Side-chain swaps in a minibinder against ribosomal protein uL18c

The target is uL18c, a protein of the large subunit of the chloroplast ribosome. Its site is a stretch of beta strands and neighbouring loops, offering aromatic side chains, small polar ones and exposed backbone.

Target sequence: MKRTNKIKGTLERPRLSVFRSNCHIYAQVIDDSSGMTIVSTSTLDKDVKSLLNNTSTCEASKIVGQVIAKKTLARNIKQVIFDRGKRVYHGRISALAEAARESGLEF

The starting minibinder, 69 residues long: SDAERRRIFERMARDFFAPAGIPNPKIEYHYADGNATTIVTHDGRRYRFRVRFDADGNVLYFDLRRLPN

The predicted pose of the binder on its target:
Amino acid sequence: MKRTNKIKGTLERPRLSVFRSNCHIYAQVIDDSSGMTIVSTSTLDKDVKSLLNNTSTCEASKIVGQVIAKKTLARNIKQVIFDRGKRVYHGRISALAEAARESGLEF
Amino acid sequence: SDAERRRIFERMARDFFAPAGIPNPKIEYHYADGNATTIVTHDGRRYRFRVRFDADGNVLYFDLRRLPN
């Protein structure tokens, strides 16, 4: 079941939802008012895979952050609400967030 | 290949549903027109997980959504 917390995005400031499994990192930008995912990426996405030289967790997190930010900015969206969920918070989630900010997202 | 798409789809679905409290979701793979979809029901609520693949089997897009009642 998807997490039930009260973080809600809008079209003007959608929710950047991030989580990590044992093997992969996933990010999606969601307009909760329409229930629509605007953009998404993960370590399974070809845009991310093509940028990986080495399968390190830190490098993968940075690449996911860069790619989700570029996709979001391509939709003329700059401000997001960052949602890391209630799962375990690691430095890898912080690396993703830092890379997204460096790529131009505001949150 | 369809087998490869199915494997990826099922991995992603489990990765999404386990944190939501559904560690062993019943995943029914349904592929059409580049999209793989499953609907998972838990506690009377319905969730749709969808992945779009390119012609080579690469993931282009994914979406997890709670469906309206």

All structures and binding effects here are computed from modelled interfaces, not measured.

At the start, the binder's first helix lays Met12, Asp15 and Phe16 around the target's Tyr26, while its fourth strand runs past the target's Thr37 and Ser40. Each round alters the best design so far, called the reference, and is compared with it.

Round 1 puts histidine in place of the binder's Phe16, which rests against the target's Phe19 and Tyr26. Following this swap, the binder is predicted to bind about as strongly as before. Histidine touches the same residues, suggesting that another flat ring can do this job. The reference keeps phenylalanine.

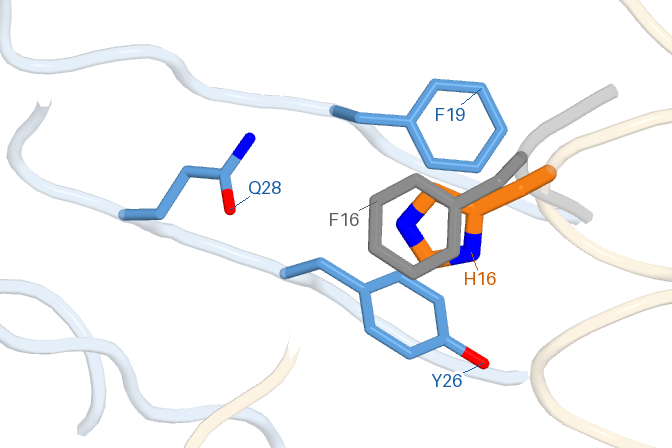
Histidine (orange) in place of Phe16 (gray), with the target's Phe19, Tyr26 and Gln28 in blue. These views use one predicted model apiece and draw its polar contacts as dashes; a bond that most other predictions lack is treated as absent in the text.

Round 2 tries asparagine in place of His42, on the binder's second strand, which has no lasting contact with the target. Under this variant, the modelled interaction is essentially unaffected, and the reference stands. Asparagine makes no lasting contact either, which probably explains the indifference.

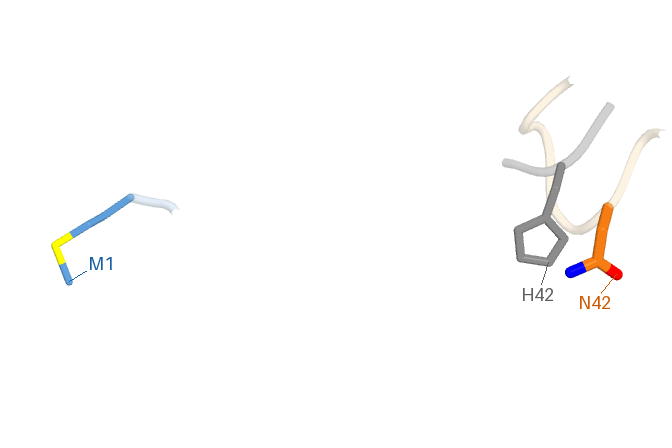
Asparagine in place of His42, with the target's Met1.

Round 3 puts asparagine in place of Asp15, a binder helix residue that lies against and hydrogen-bonds to the target's Ser21 and Tyr26. With this swap, the complex is expected to form less readily, so aspartate stays. The variant cannot be placed reliably on the target. Asparagine is similar in size but neutral, so the target's hydroxyl groups likely prefer a charged carboxylate as their acceptor.

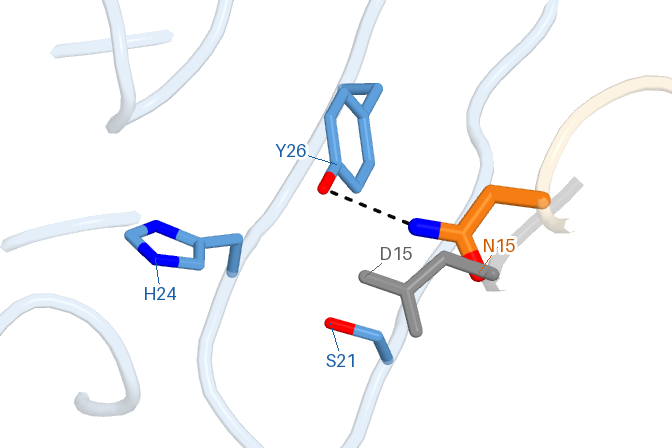
Asparagine in place of Asp15, with the target's Ser21, His24 and Tyr26.

Round 4 brings threonine in place of Ile22, in a binder loop with no steady hold on the target. The predicted outcome is a greatly stabilized complex, and this variant becomes the reference. Threonine makes no steady contact itself. Elsewhere, the binder's Val59 now meets the target's Asp45 and forms a backbone-to-backbone hydrogen bond with its Lys46, while the binder's Phe62 reaches the target's Ala27. The benefit seems indirect, perhaps a change in how the binder sits.

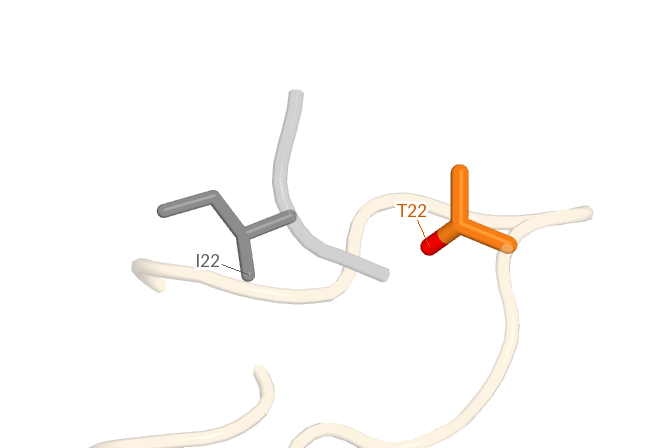
Threonine in place of Ile22, with the old binder laid onto the new pose and no target residue near enough to draw.

Round 5 makes two swaps in the binder: asparagine in place of Pro19, in the helix, and asparagine in place of Phe62, on the fourth strand. Pro19 initially touches the target's Arg87 but has no steady partner in this reference. Phe62 leans on the target's Tyr26, Ala27, Gln28 and Ser40. After both swaps, the computed affinity is higher, and the pair is carried forward.

Asn19 lies against the target's Phe19, while Asn62 gives up the ring's packing but keeps a backbone hydrogen bond to Ser40. The binder's Phe16 gains contact with the target's Gln28, and Asp63 bonds to the backbone of the target's Thr37, though the binder's Leu64 loses a backbone bond to Gln28. Removing proline may relax the helix, but neither swap can be credited alone.

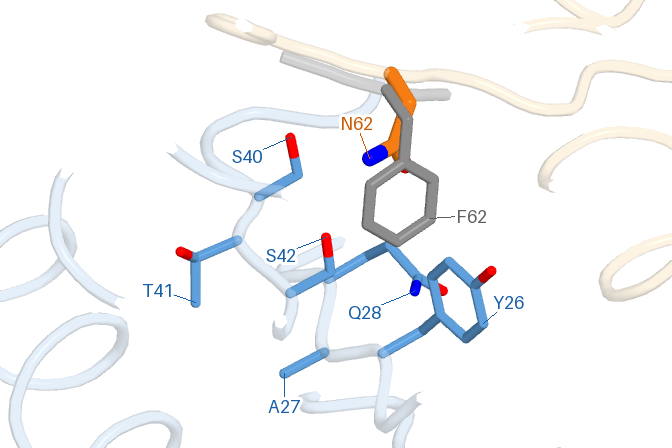
Asparagine in place of Phe62, with the target's Tyr26, Ala27, Gln28, Ser40, Thr41 and Ser42.

Round 6 puts lysine in place of Ala20, where the binder's helix touches the target's Met1. The predicted effect on binding is negative, and alanine is retained. Lysine brings its positive charge close to the target's Arg3, and the binder shifts. Despite new contacts elsewhere, its Phe16 loses the target's Gln28, its Asn58 loses Lys46, and its Tyr61 loses a hydrogen bond to Thr37. Repulsion between like charges is a plausible cause.

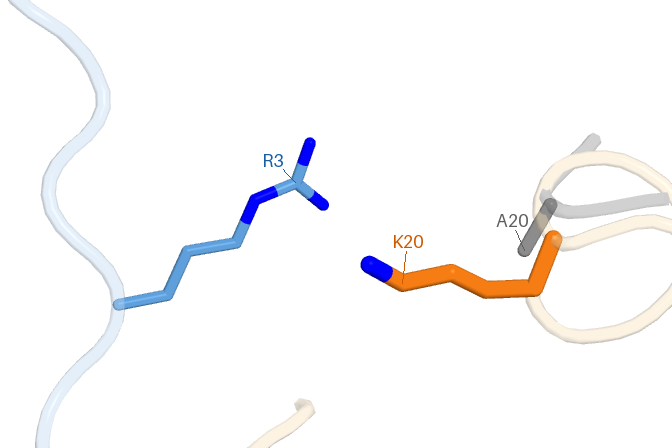
Lysine in place of Ala20, with the target's Arg3 and the old binder laid onto the new pose.

Round 7 tries glutamate in place of Phe17, another binder helix residue lying against the target's Met1. Following this swap, the binder is predicted to bind far more weakly, so the reference is unchanged. No dependable bound arrangement emerges. Losing the large aromatic ring probably removes packing that steadies the helix beside the methionine.

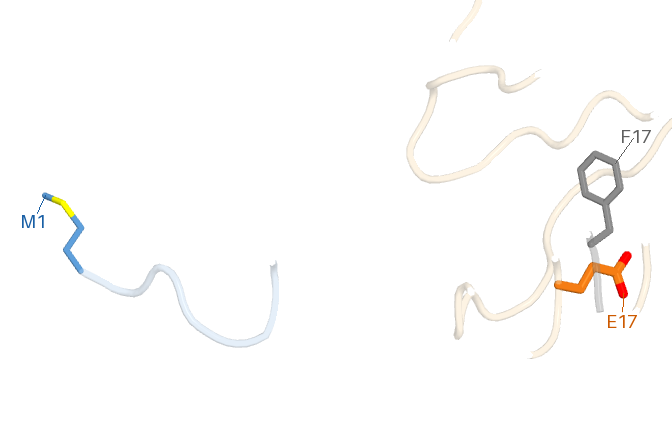
Glutamate in place of Phe17, with the target's Met1.

Round 8 combines glutamate in place of Tyr47, on the binder's third strand, with alanine in place of Leu64, on its fourth. Tyr47 touches the target's Met1, whereas Leu64 has no regular partner there. Under this variant, the modelled interaction is strongly disfavoured, and both swaps are dropped. The binder's position becomes uncertain. Each swap removes hydrophobic bulk that may support the fold, but their effects cannot be separated.

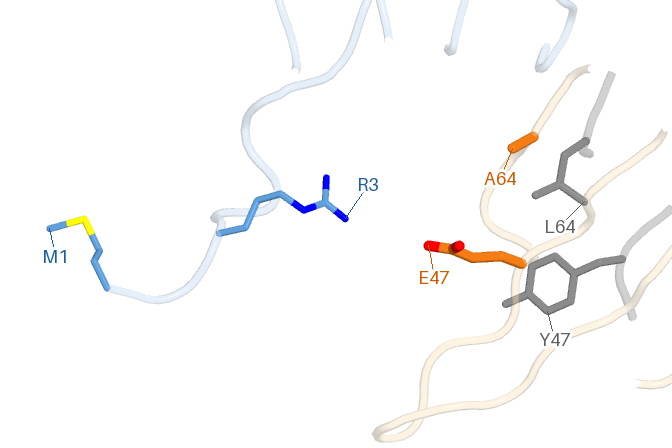
Glutamate in place of Tyr47 and alanine in place of Leu64, with the target's Met1 and Arg3.

Round 9 puts glutamine in place of Gly21, a binder loop residue without a consistent target contact. If the binder undergoes this swap, its complex is expected to form much less readily, so glycine stays. There is no reliable pose, and contacts do not explain the loss. Glycine allows backbone angles that strain other residues, and this loop may need them.

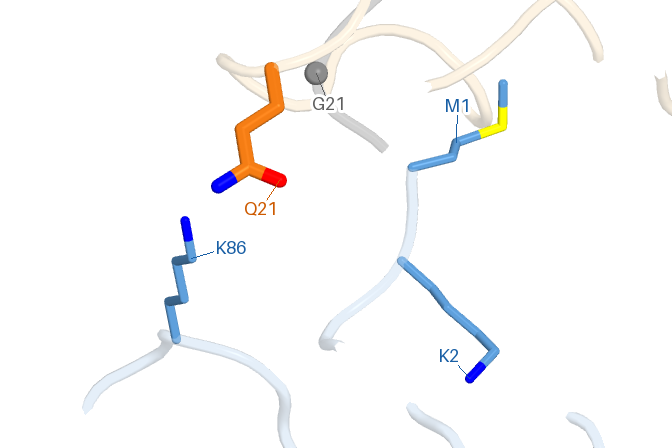
Glutamine in place of Gly21, overlaid on the reference pose, with the target's Met1, Lys2 and Lys86.

Round 10 brings asparagine in place of Arg11, which reaches from the binder's helix to the target's His24. The computed outcome is a greatly destabilized complex, and arginine remains. The variant has no convincing placement. Asparagine may be too short to reach the histidine, and it is generally less suited to a helix.

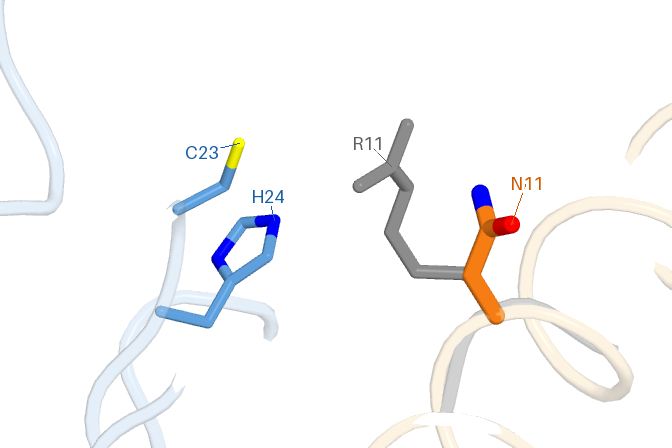
Asparagine in place of Arg11, overlaid on the reference pose, with the target's Cys23 and His24.

Round 11 puts serine in place of Met12 and methionine in place of Phe16, both in the binder's helix. Met12 covers the target's Tyr26 and Leu44, and Phe16 its Phe19, Tyr26 and Gln28. After these swaps, the predicted affinity is far lower, and neither is kept. No trustworthy pose remains. Shortening one nonpolar side chain and removing its neighbour's ring likely undoes the packing around Tyr26, though each swap's share is unknown.

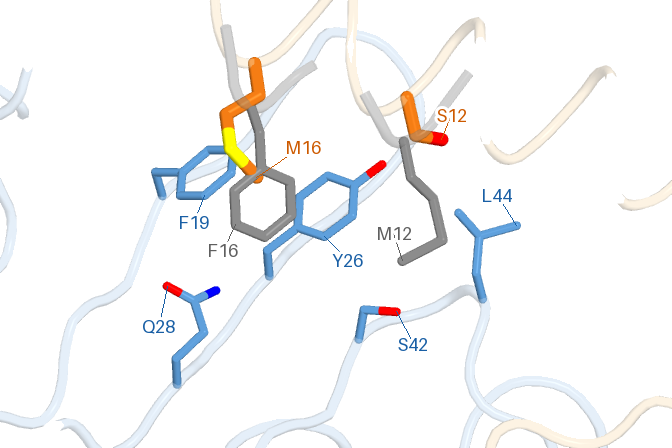
Serine in place of Met12 and methionine in place of Phe16, overlaid on the reference pose, with the target's Phe19, Tyr26, Gln28, Ser42 and Leu44.

Round 12 tries threonine in place of Asp63, on the binder's fourth strand, which hydrogen-bonds to both the side chain and the backbone of the target's Thr37. The modelled effect on binding is negative, so the reference holds. Threonine only grazes Thr37. The binder's Tyr61 loses its bond to that residue, and its Asn62 moves a backbone bond from Ser40 to Thr37. New contacts with the target's Leu44 and Lys46 apparently cannot make up for the carboxylate's grip.

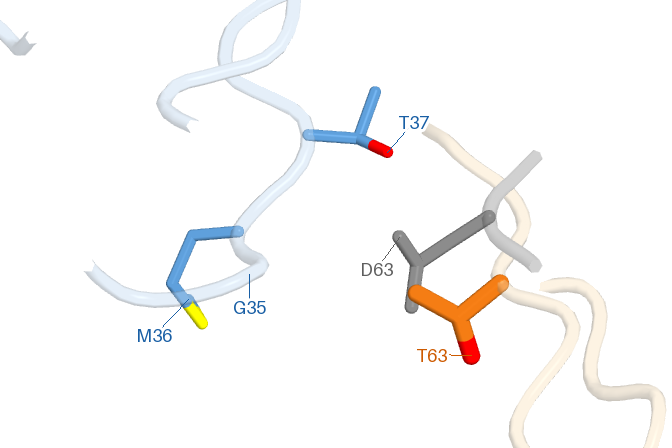
Threonine in place of Asp63, with the target's Gly35, Met36 and Thr37.

Round 13 puts leucine in place of Val59, in the binder loop that meets the target's Asp45. Following this swap, the binder is expected to bind much more weakly, and valine is kept. The variant cannot be positioned with confidence. Leucine is only one carbon larger but branches farther from the backbone, which suggests a space with little tolerance for a different shape.

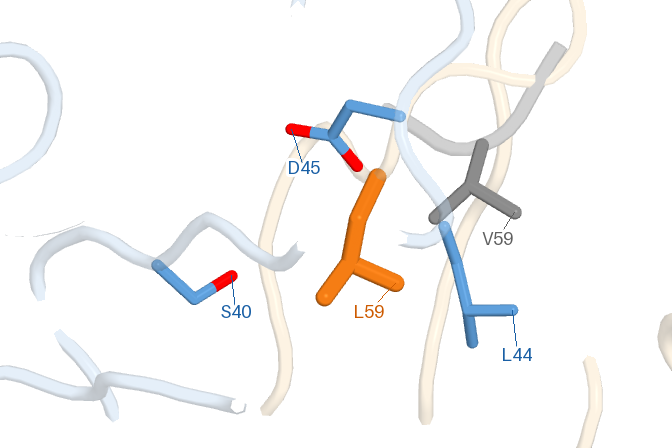
Leucine in place of Val59, with the target's Ser40, Leu44 and Asp45.

Round 14 brings isoleucine in place of the binder's Phe17, the helix residue beside the target's Met1. Under this variant, the predicted interaction is strongly disfavoured, leaving the reference as it is. Isoleucine holds no steady contact, and the binder's Tyr61 and Asp63 lose their hydrogen bonds to the target's Thr37. Since glutamate also fares badly here, the position seems to need the ring's size and shape, beyond mere hydrophobicity.

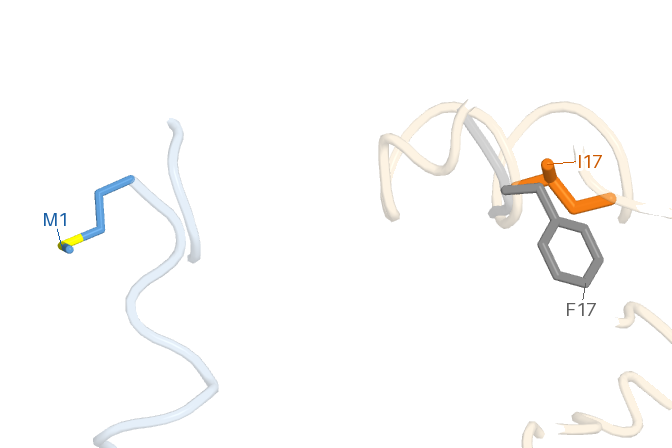
Isoleucine in place of Phe17, with the target's Met1.

Round 15 puts aspartate in place of Tyr61, on the binder's fourth strand, which rests on the target's Thr37 and hydrogen-bonds to its backbone. With this swap, the complex is predicted to form more readily, and the variant becomes the reference. Aspartate gives up those contacts and merely brushes the target's Ser40 and Asp45, so its own contacts do not explain the gain.

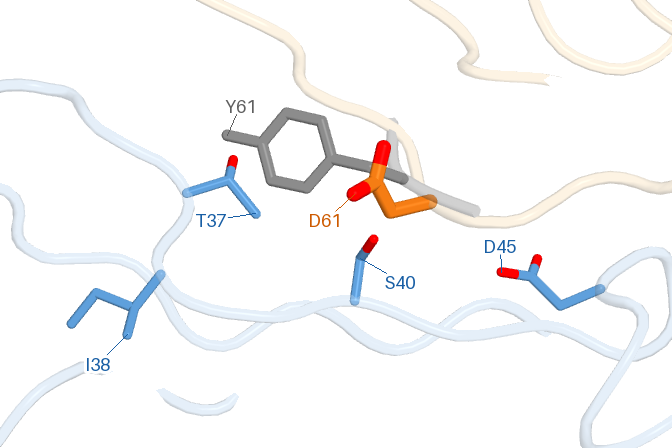
Aspartate in place of Tyr61, with the target's Thr37, Ile38, Ser40 and Asp45.

Round 16 tries tyrosine in place of Asp15, the binder helix residue bonded to the target's Ser21 and Tyr26. The computed outcome is a greatly destabilized complex, and aspartate stays. No reliable pose is found. Like asparagine, tyrosine removes the charge, and its added bulk may account for the larger penalty.

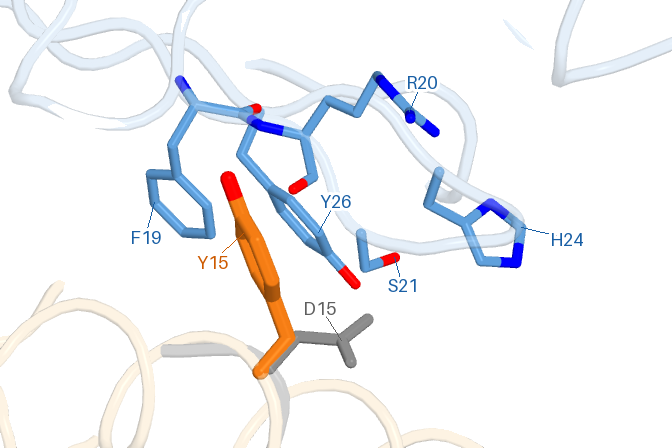
Tyrosine in place of Asp15, overlaid on the reference pose, with the target's Phe19, Arg20, Ser21, His24 and Tyr26.

The best design overall comes from round 15. It differs from the start at Asn19, Thr22, Asp61 and Asn62, and is predicted to bind far better, through a confidently modelled interface.

Its sequence: SDAERRRIFERMARDFFANAGTPNPKIEYHYADGNATTIVTHDGRRYRFRVRFDADGNVLDNDLRRLPN

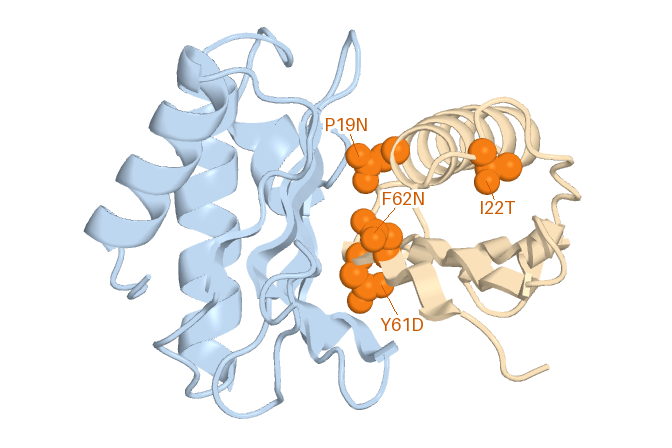
The whole final complex, with the target pale blue, the binder pale orange and the side chains that differ from the start as orange spheres.

Against this target, the predictions favour a helix that surrounds the target's Tyr26. That means a small carboxylate at binder position 15, a flat ring at 16 and, probably, a long nonpolar side chain at 12. Around these, the binder's Arg11 reaches the target's His24, its Asn19 meets Phe19, and phenylalanine is preferred at 17.

They also favour a second, more polar anchor. The binder's Asp63 grips the target's Thr37, and the backbone at position 62 bonds to Ser40 without needing an aromatic side chain. The binder's compact Val59 fits against the target's Leu44 and Asp45 and pairs with the backbone of Lys46, which also touches the binder's Asn58 and forms a salt bridge with its Asp54. Glycine at 21, threonine at 22 and aspartate at 61 are preferred despite little or no direct contact. The changes to avoid, by these predictions, are removing the carboxylate at 15 or 63, shortening Arg11, enlarging Val59, placing positive charge near the target's Arg3, and stripping away the large side chains that face its Met1 and Tyr26.